Swapping side chains on a minibinder against a bacterial ferredoxin

A phenylalanine in one of the target's loops, between an asparagine and a proline, lay against the first and second helices of a 66-residue starting binder. The target was the ferredoxin subunit of an actinomycete bifunctional 3-phenylpropionate/cinnamic acid dioxygenase.

Target sequence: MGTGDANAHDVVLVEVGPLADLSPGHACRVETPAGPVAVFNVDGELLAIADKCTHADASLSEGYLEGHLVECPLHGSQFDLRTGEPQNFPAYAAVRCFPVHVREGIVLVEV

Starting binder: PPPYDYSAAEVREAIRLFTAAYFERHPGEADAEVIRKLFLAGLRSFALRPPAEVLAVVEEMVRLLR

In silico complex, binder last:
């Protein structure tokens, strides 16, 4: 039962859904204790970043995916899905990246 | 992705903030990559604008990074 002293380095795994429901070229959004997270399937690679664009209140899961870049639909900043870094203005701060796991056909995000 | 509508003043301020944040994350990196990213971002921002306006902002980008 390891509940007593498990505060440091605790990882929360948030279930996103079946891998079969997240096809290549698509994204979904999941609520987590760290805020909403966007999960992308880029040609079979699962990548996750904070869903909120760092420039304005816009959802990156609704953005335009191009390779490993997602373009914010509001003002056009592209974010690298592997590093979270904005590639162009007006965003200038990176988004947080989150590890993604697949266990028994289910996608999980580590927050 | 649609062309996005910014003023020249908004672009100049955004360039300043982007550049400062970039070098904070990448201390000691060569300037060429930042210049390339800013040129690409400028071109995307002005895709449907008159060439003179685009050129003026690009020249300002180069001057600020110099």
């Amino acid at each position: 039962m390891g509940t007593g002293d498990a505060n440091a380095h605790d990882v929360v795994l948030v279930e996103v859904g079946p891998l079969a429901d997240l096809s290549p070229g698509h994204a979904c959004r999941v609520e987590t204790p760290a805020g909403p997270v966007a999960v992308f399937n880029v040609d079979g690679e699962l990548l996750a970043i904070a869903d909120k664009c760092t420039h304005a209140d816009a959802s990156l899961s609704e953005g335009y995916l191009e390779g490993h870049l997602v373009e914010c639909p509001l003002h056009g900043s592209q974010f690298d899905l592997r590093t979270g870094e904005p590639q162009n203005f007006p965003a200038y701060a990176a988004v947080r990246c989150f590890p993604v796991h697949v266990r028994e056909g289910i996608v999980l995000v580590e927050v | 992705p649609p062309p996005y509508d910014y003023s020249a003043a908004e672009v100049r301020e955004a360039i300043r903030l982007f550049t400062a944040a970039y070098f904070e994350r990448h201390p000691g990196e060569a300037d060429a990559e930042v210049i390339r990213k800013l040129f690409l971002a400028g071109l995307r921002s002005f895709a449907l604008r008159p060439p003179a306006e685009v050129l003026a902002v690009v020249e300002e980008m180069v001057r600020l990074l110099r």

That phenylalanine was Phe89, in the loop running from Glu85 through Tyr92. The binder's N-terminal tail reached a neighbouring target patch around Glu71 and His75. All structures and binding effects here were computed, and none was measured. Each mutant was built on the best design so far, called the parent, and compared with it.

Mutant 1. With Phe18→His + Val58→Ile in place, the binder was predicted to bind far worse. Its Phe18, on helix 1, had rested against the target's Pro86, Gln87, Asn88, Phe89 and Tyr92, whereas Val58, on helix 3, had no lasting contact. Histidine's smaller, more polar ring may have covered that surface less well, but the mutant could not be placed reliably.

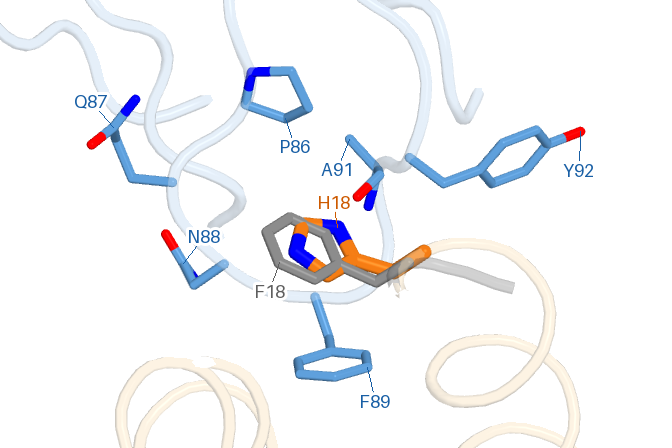
Phe18→His near target Pro86, Asn88, Phe89 and Tyr92, with the old side chain gray, the new one orange and target residues blue. Throughout, dashed lines are the polar contacts of just the one model drawn; the description keeps to bonds found in a majority of the models.

Mutant 2. Against the parent, Tyr4→Phe + Arg25→Phe lost heavily on predicted binding. The binder's Tyr4 had hydrogen-bonded to target Glu71, while Arg25 had formed a salt bridge with Glu85 and bonded to the Tyr92 backbone. Phenylalanine can do none of this, which may explain why no convincing complex emerged.

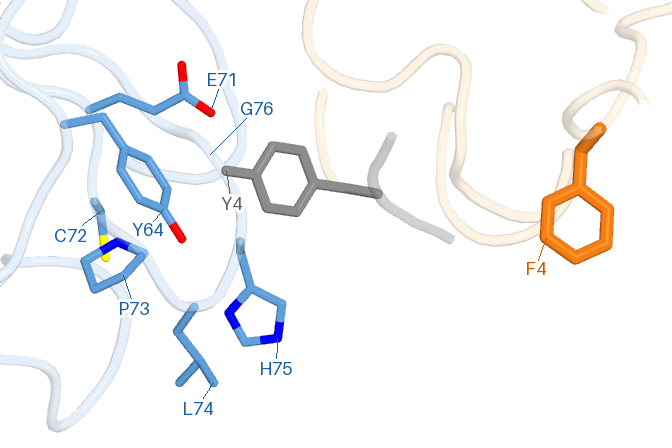
Tyr4→Phe near target Glu71, Leu74 and His75, overlaid on the parent's pose.

Mutant 3. The Phe18→His + Leu40→Lys variant lost much of its computed affinity. The binder's Leu40, on helix 2, had no regular target partner. Suspicion again fell on the changed ring at 18, though no dependable model showed its contacts.

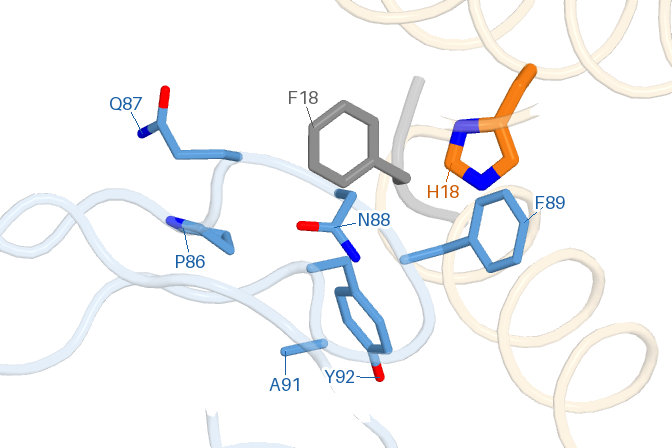
Phe18→His near target Asn88, Phe89 and Tyr92, overlaid on the parent's pose.

Mutant 4. With Tyr4→Arg + Phe18→His, modelled binding was far weaker. The binder gave up both the ring lying along target Glu71 and Leu74 to Gly76 and the ring beside Phe89. Its position became uncertain, and the swaps' effects could not be separated.

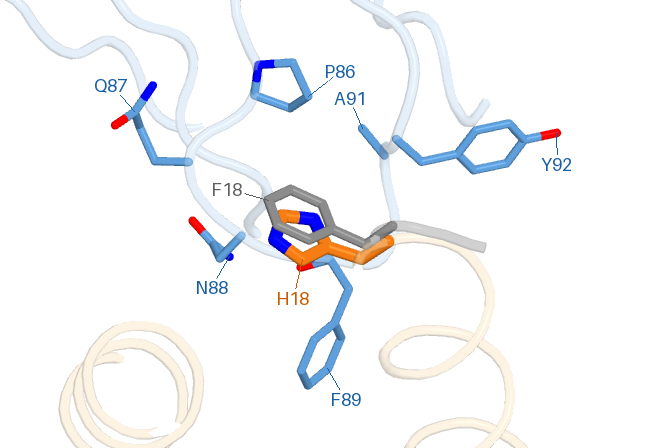
Phe18→His near target Pro86, Phe89 and Tyr92, overlaid on the parent's pose.

Mutant 5. Phe18→His + Ala30→Ser beat the parent by a wide predicted margin and replaced it. The binder's His18 kept the old contacts except Gln87 and added hydrogen bonds to the target backbone at Asn88 and Ala91, which phenylalanine's ring cannot make. Binder Ser45 gained a bond to Asn88, while Tyr4 lost touch with Leu74 and Ala14 largely left Phe89. Ser30, in a binder loop, had no steady target contact, so the contacts did not explain why His18 succeeded here after three poor showings.

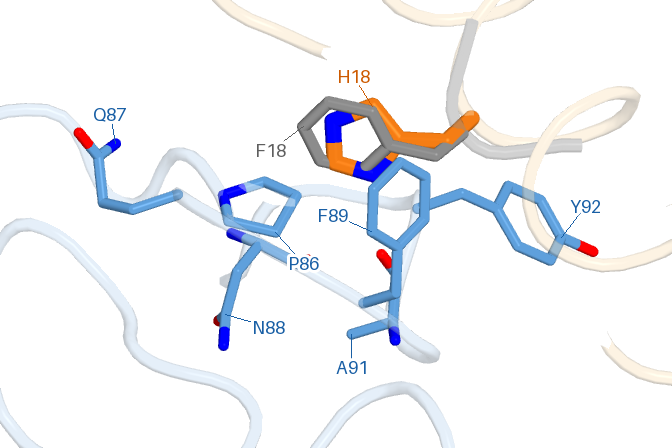
Phe18→His near target Asn88, Phe89, Ala91 and Tyr92.

Mutant 6. The Tyr4→Trp + Ala14→His variant suffered a large drop in predicted affinity and had no trustworthy placement. The binder's Tyr4 had leaned on target His75, and Ala14 had only grazed Phe89. Both swaps added bulk, so crowding was a possible cause.

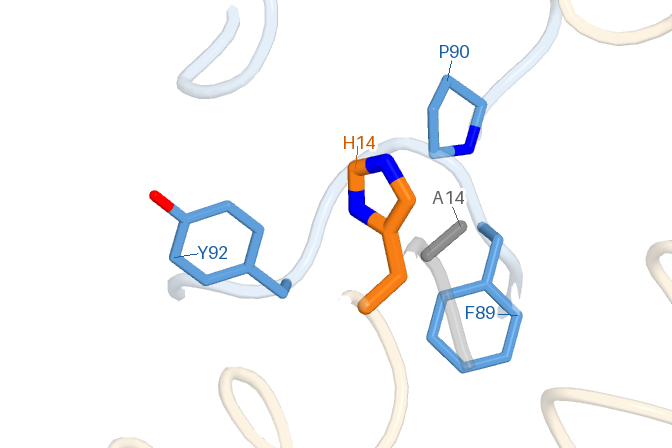
Ala14→His near target Phe89, Pro90 and Tyr92.

Mutant 7. Carrying His18→Gln + Gly42→Ser + Phe46→Ile, the binder was expected to bind far worse. All three original residues had touched target Phe89, Gly42 only faintly. Glutamine can hydrogen-bond, but losing the flat rings at 18 and 46 may have undone the fit, which remained unresolved.

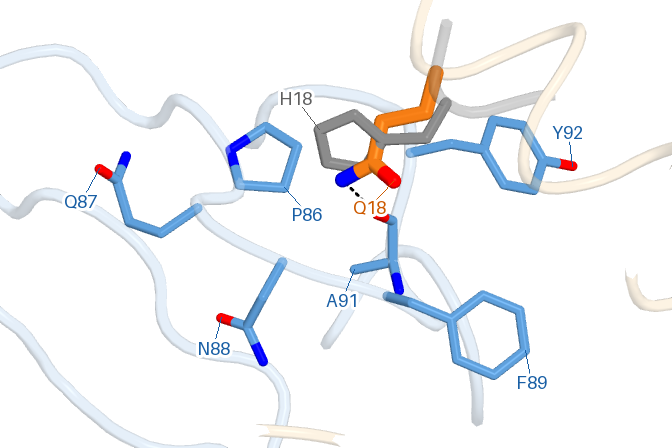
His18→Gln near target Asn88, Phe89 and Ala91.

Mutant 8. Tyr4→Arg + Leu40→Lys + Val54→Ile won on computed binding and became the parent. The binder's Arg4 kept tyrosine's contact with target His75 and added a hydrogen bond to it, and Pro1 also came against His75. Lys40 and, on helix 3, Ile54 had no steady target contacts. Arginine's long reach offered a plausible explanation, although no swap was isolated.

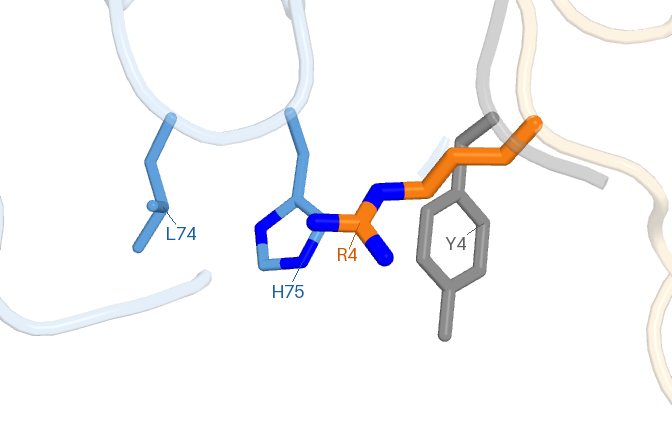
Tyr4→Arg near target Leu74 and His75.

Mutant 9. The Arg4→Lys + Leu17→Val variant shed much of its modelled affinity, leaving its new contacts unknown. Lysine kept the charge but lacked the broad guanidinium group of the arginine that had bonded to target His75. Valine may have been too short to copy binder Leu17's contact with Tyr92.

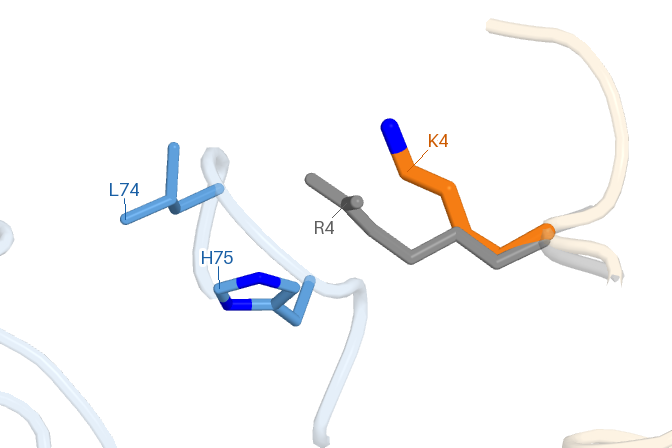
Arg4→Lys near target Leu74 and His75, overlaid on the parent's pose.

Mutant 10. With Arg4→Gln + His18→Val, predicted binding was far poorer and no clear arrangement appeared. Glutamine shortened the binder's reach toward target His75. Valine could supply neither His18's ring against Phe89 and Tyr92 nor its bond to the Ala91 backbone.

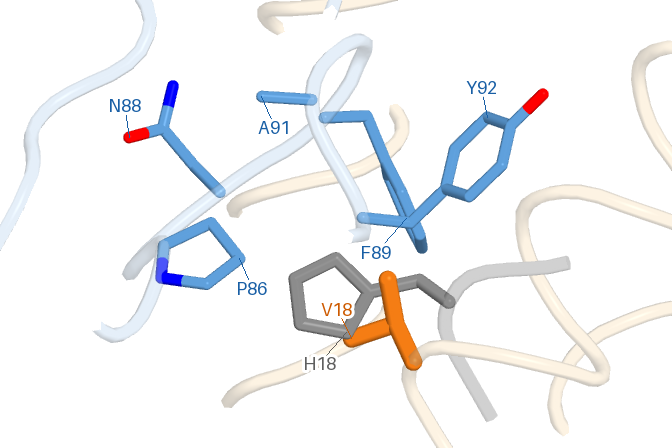
His18→Val near target Phe89, Ala91 and Tyr92.

Mutant 11. Leu17→Phe + Ala21→Lys fell far behind the parent in computed binding. The binder's Leu17 and Ala21, a helical turn apart, had both nestled against target Tyr92. Larger side chains may have crowded that ring, though the model was too uncertain to show it.

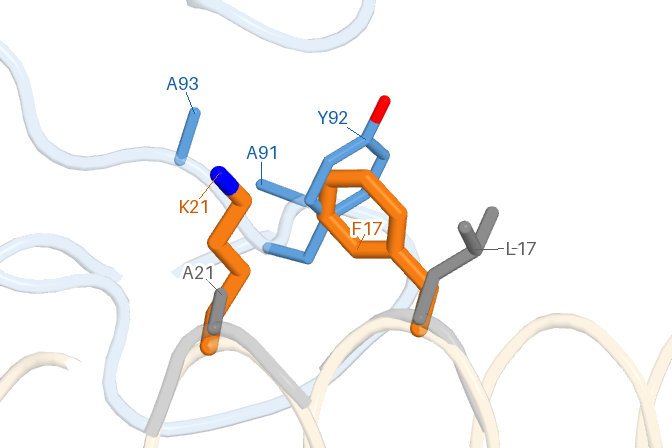
Leu17→Phe + Ala21→Lys near target Tyr92, overlaid on the parent's pose.

Mutant 12. The Leu17→Lys + His18→Tyr variant lost predicted affinity sharply and found no reliable position. Lysine brought charge to a nonpolar contact with target Tyr92. Tyrosine, longer than histidine, probably could not reproduce the bond to the Ala91 backbone.

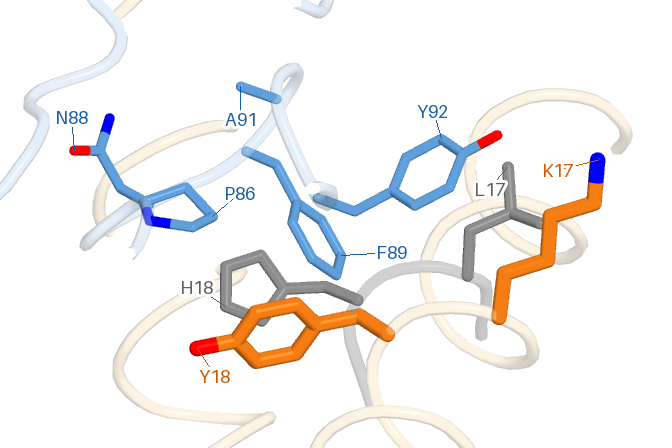
Leu17→Lys + His18→Tyr near target Phe89, Ala91 and Tyr92.

Mutant 13. With Ile15→Leu + Ala41→Asp, the binder was modelled as binding far worse, with no settled placement. Its Ile15 had pressed on target Phe89, and Ala41 on both Asn88 and Phe89. Covering aspartate's charge there would likely be costly, though leucine's different branching might also have mattered.

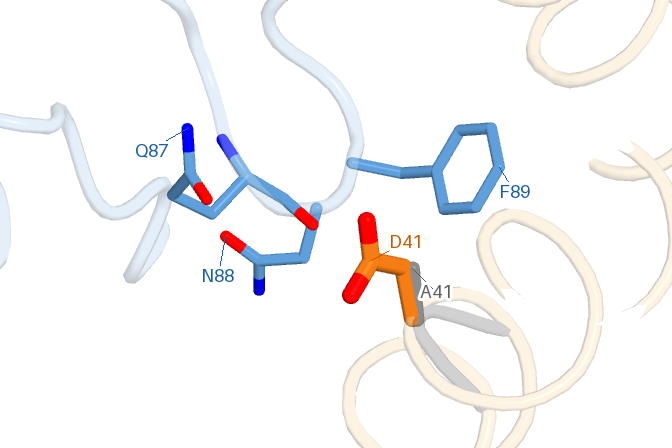
Ala41→Asp near target Asn88 and Phe89, overlaid on the parent's pose.

Mutant 14. Against the parent, His18→Trp + His26→Phe lost badly on expected binding. The binder's loop residue His26 had hydrogen-bonded to target Glu85, which phenylalanine's side chain cannot do. Tryptophan may also have overfilled the space between Pro86 and Tyr92, but no credible complex was available to check.

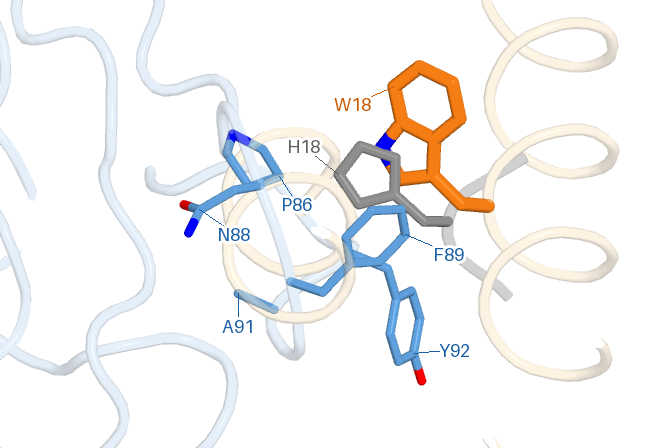
His18→Trp near target Pro86, Phe89 and Tyr92, overlaid on the parent's pose.

Mutant 15. The Leu17→Tyr + Ala41→Gly variant gave up much computed affinity and could not be positioned with confidence. Tyrosine added bulk beside target Tyr92. Glycine removed the methyl group touching Asn88 and Phe89 and may have loosened helix 2.

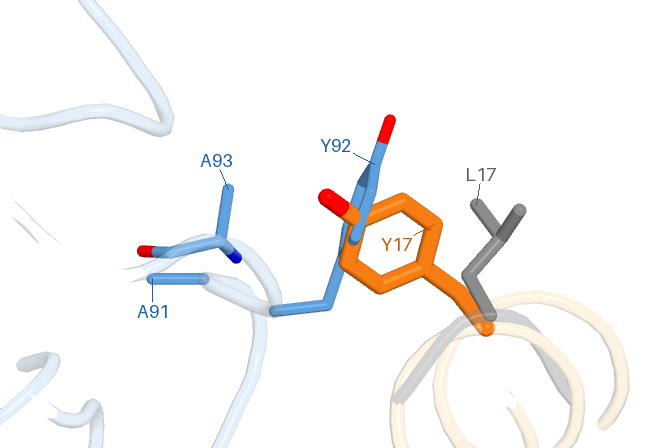
Leu17→Tyr near target Tyr92, overlaid on the parent's pose.

Mutant 16. With Thr19→Ile + Val58→Ile, the binder was predicted to bind better, and this became the parent. Neither position held a steady target contact before or after, though binder Ala14 gained one with target Pro90. The larger nonpolar side chains may have firmed up the helical bundle, but their contacts did not explain the gain.

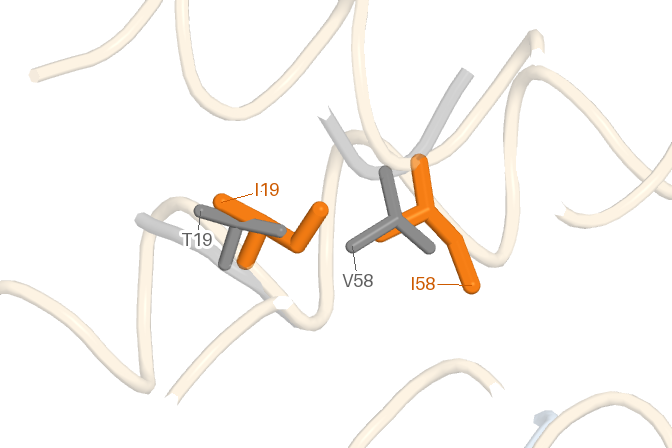
Thr19→Ile + Val58→Ile, with no target residue close enough to draw.

Mutant 17. Arg4→His + Ser45→Leu trailed the parent by far in modelled binding, with no dependable pose. The binder's Arg4 now simply rested on target His75, while Ser45 hydrogen-bonded to Asn88 and the Phe89 backbone. Leucine removed that hydroxyl and added bulk, a plausible but unisolated cause.

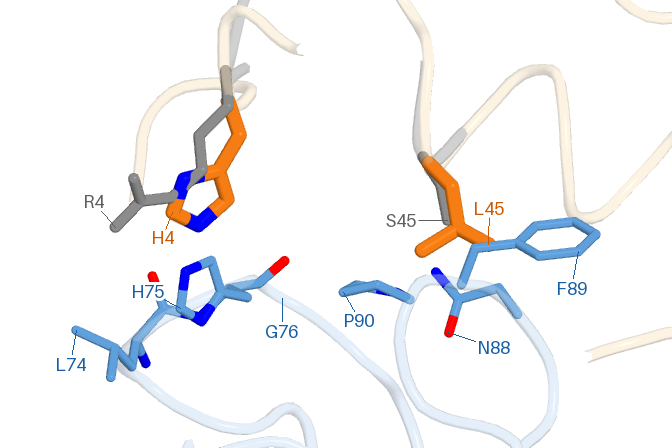
Arg4→His + Ser45→Leu near target His75, Asn88 and Phe89, overlaid on the parent's pose.

Mutant 18. The Ala41→Val + Arg44→Gln variant lost a great deal of predicted affinity, and its placement was doubtful. The binder's Arg44 had formed salt bridges with target Glu66 and Glu71 and a hydrogen bond with Gln78. Neutral glutamine could not keep the bridges, and valine may have crowded Asn88 and Phe89.

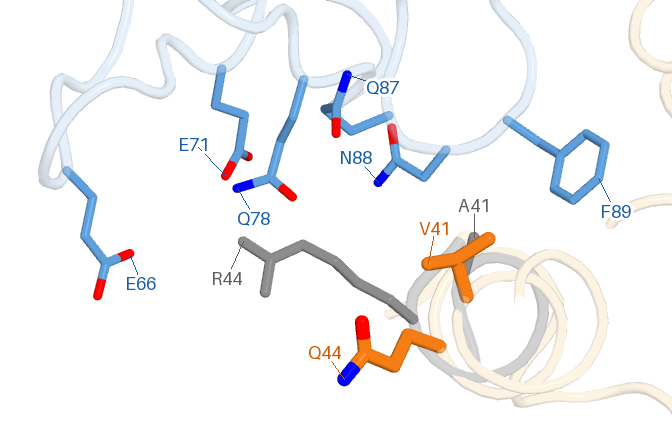
Ala41→Val + Arg44→Gln near target Glu66, Glu71, Gln78, Asn88 and Phe89.

The best design was mutant 16, with a confidently modelled interface and far better predicted binding than the start. It carried Tyr4→Arg + Phe18→His + Thr19→Ile + Ala30→Ser + Leu40→Lys + Val54→Ile + Val58→Ile.

Final binder: PPPRDYSAAEVREAIRLHIAAYFERHPGESDAEVIRKLFKAGLRSFALRPPAEILAVIEEMVRLLR

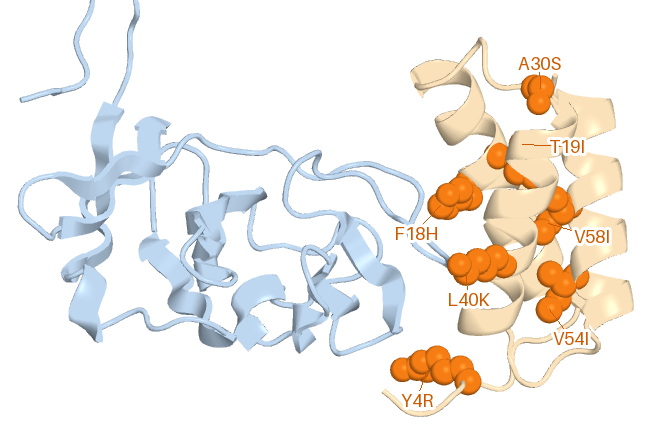
The final complex, with the target pale blue, the binder pale orange and side chains that differ from the start as orange spheres.

The predictions favored a binder that surrounded target Phe89 and Tyr92 with nonpolar side chains while hydrogen-bonding to their loop. Binder Ile15, Ala41 and Phe46 met Phe89, and Leu17 and Ala21 met Tyr92. His18 touched both rings and bonded to the backbone, though it succeeded only in designs containing Ser30. A small hydroxyl at 45 suited Asn88 and the Phe89 backbone. The target's acidic residues were matched by positive charges and hydrogen-bond donors: Arg25 and His26 for Glu85, and Arg44 for Glu66 and Glu71. In the tail, Pro1 and Arg4 covered His75.

Because swaps always came in groups, the cautions are provisional. The predictions argued against extra bulk at binder positions 14, 21, 41 and 45, against replacing Leu17 or His18 in the improved designs, and against removing the polar groups at 25, 26, 44 and 45.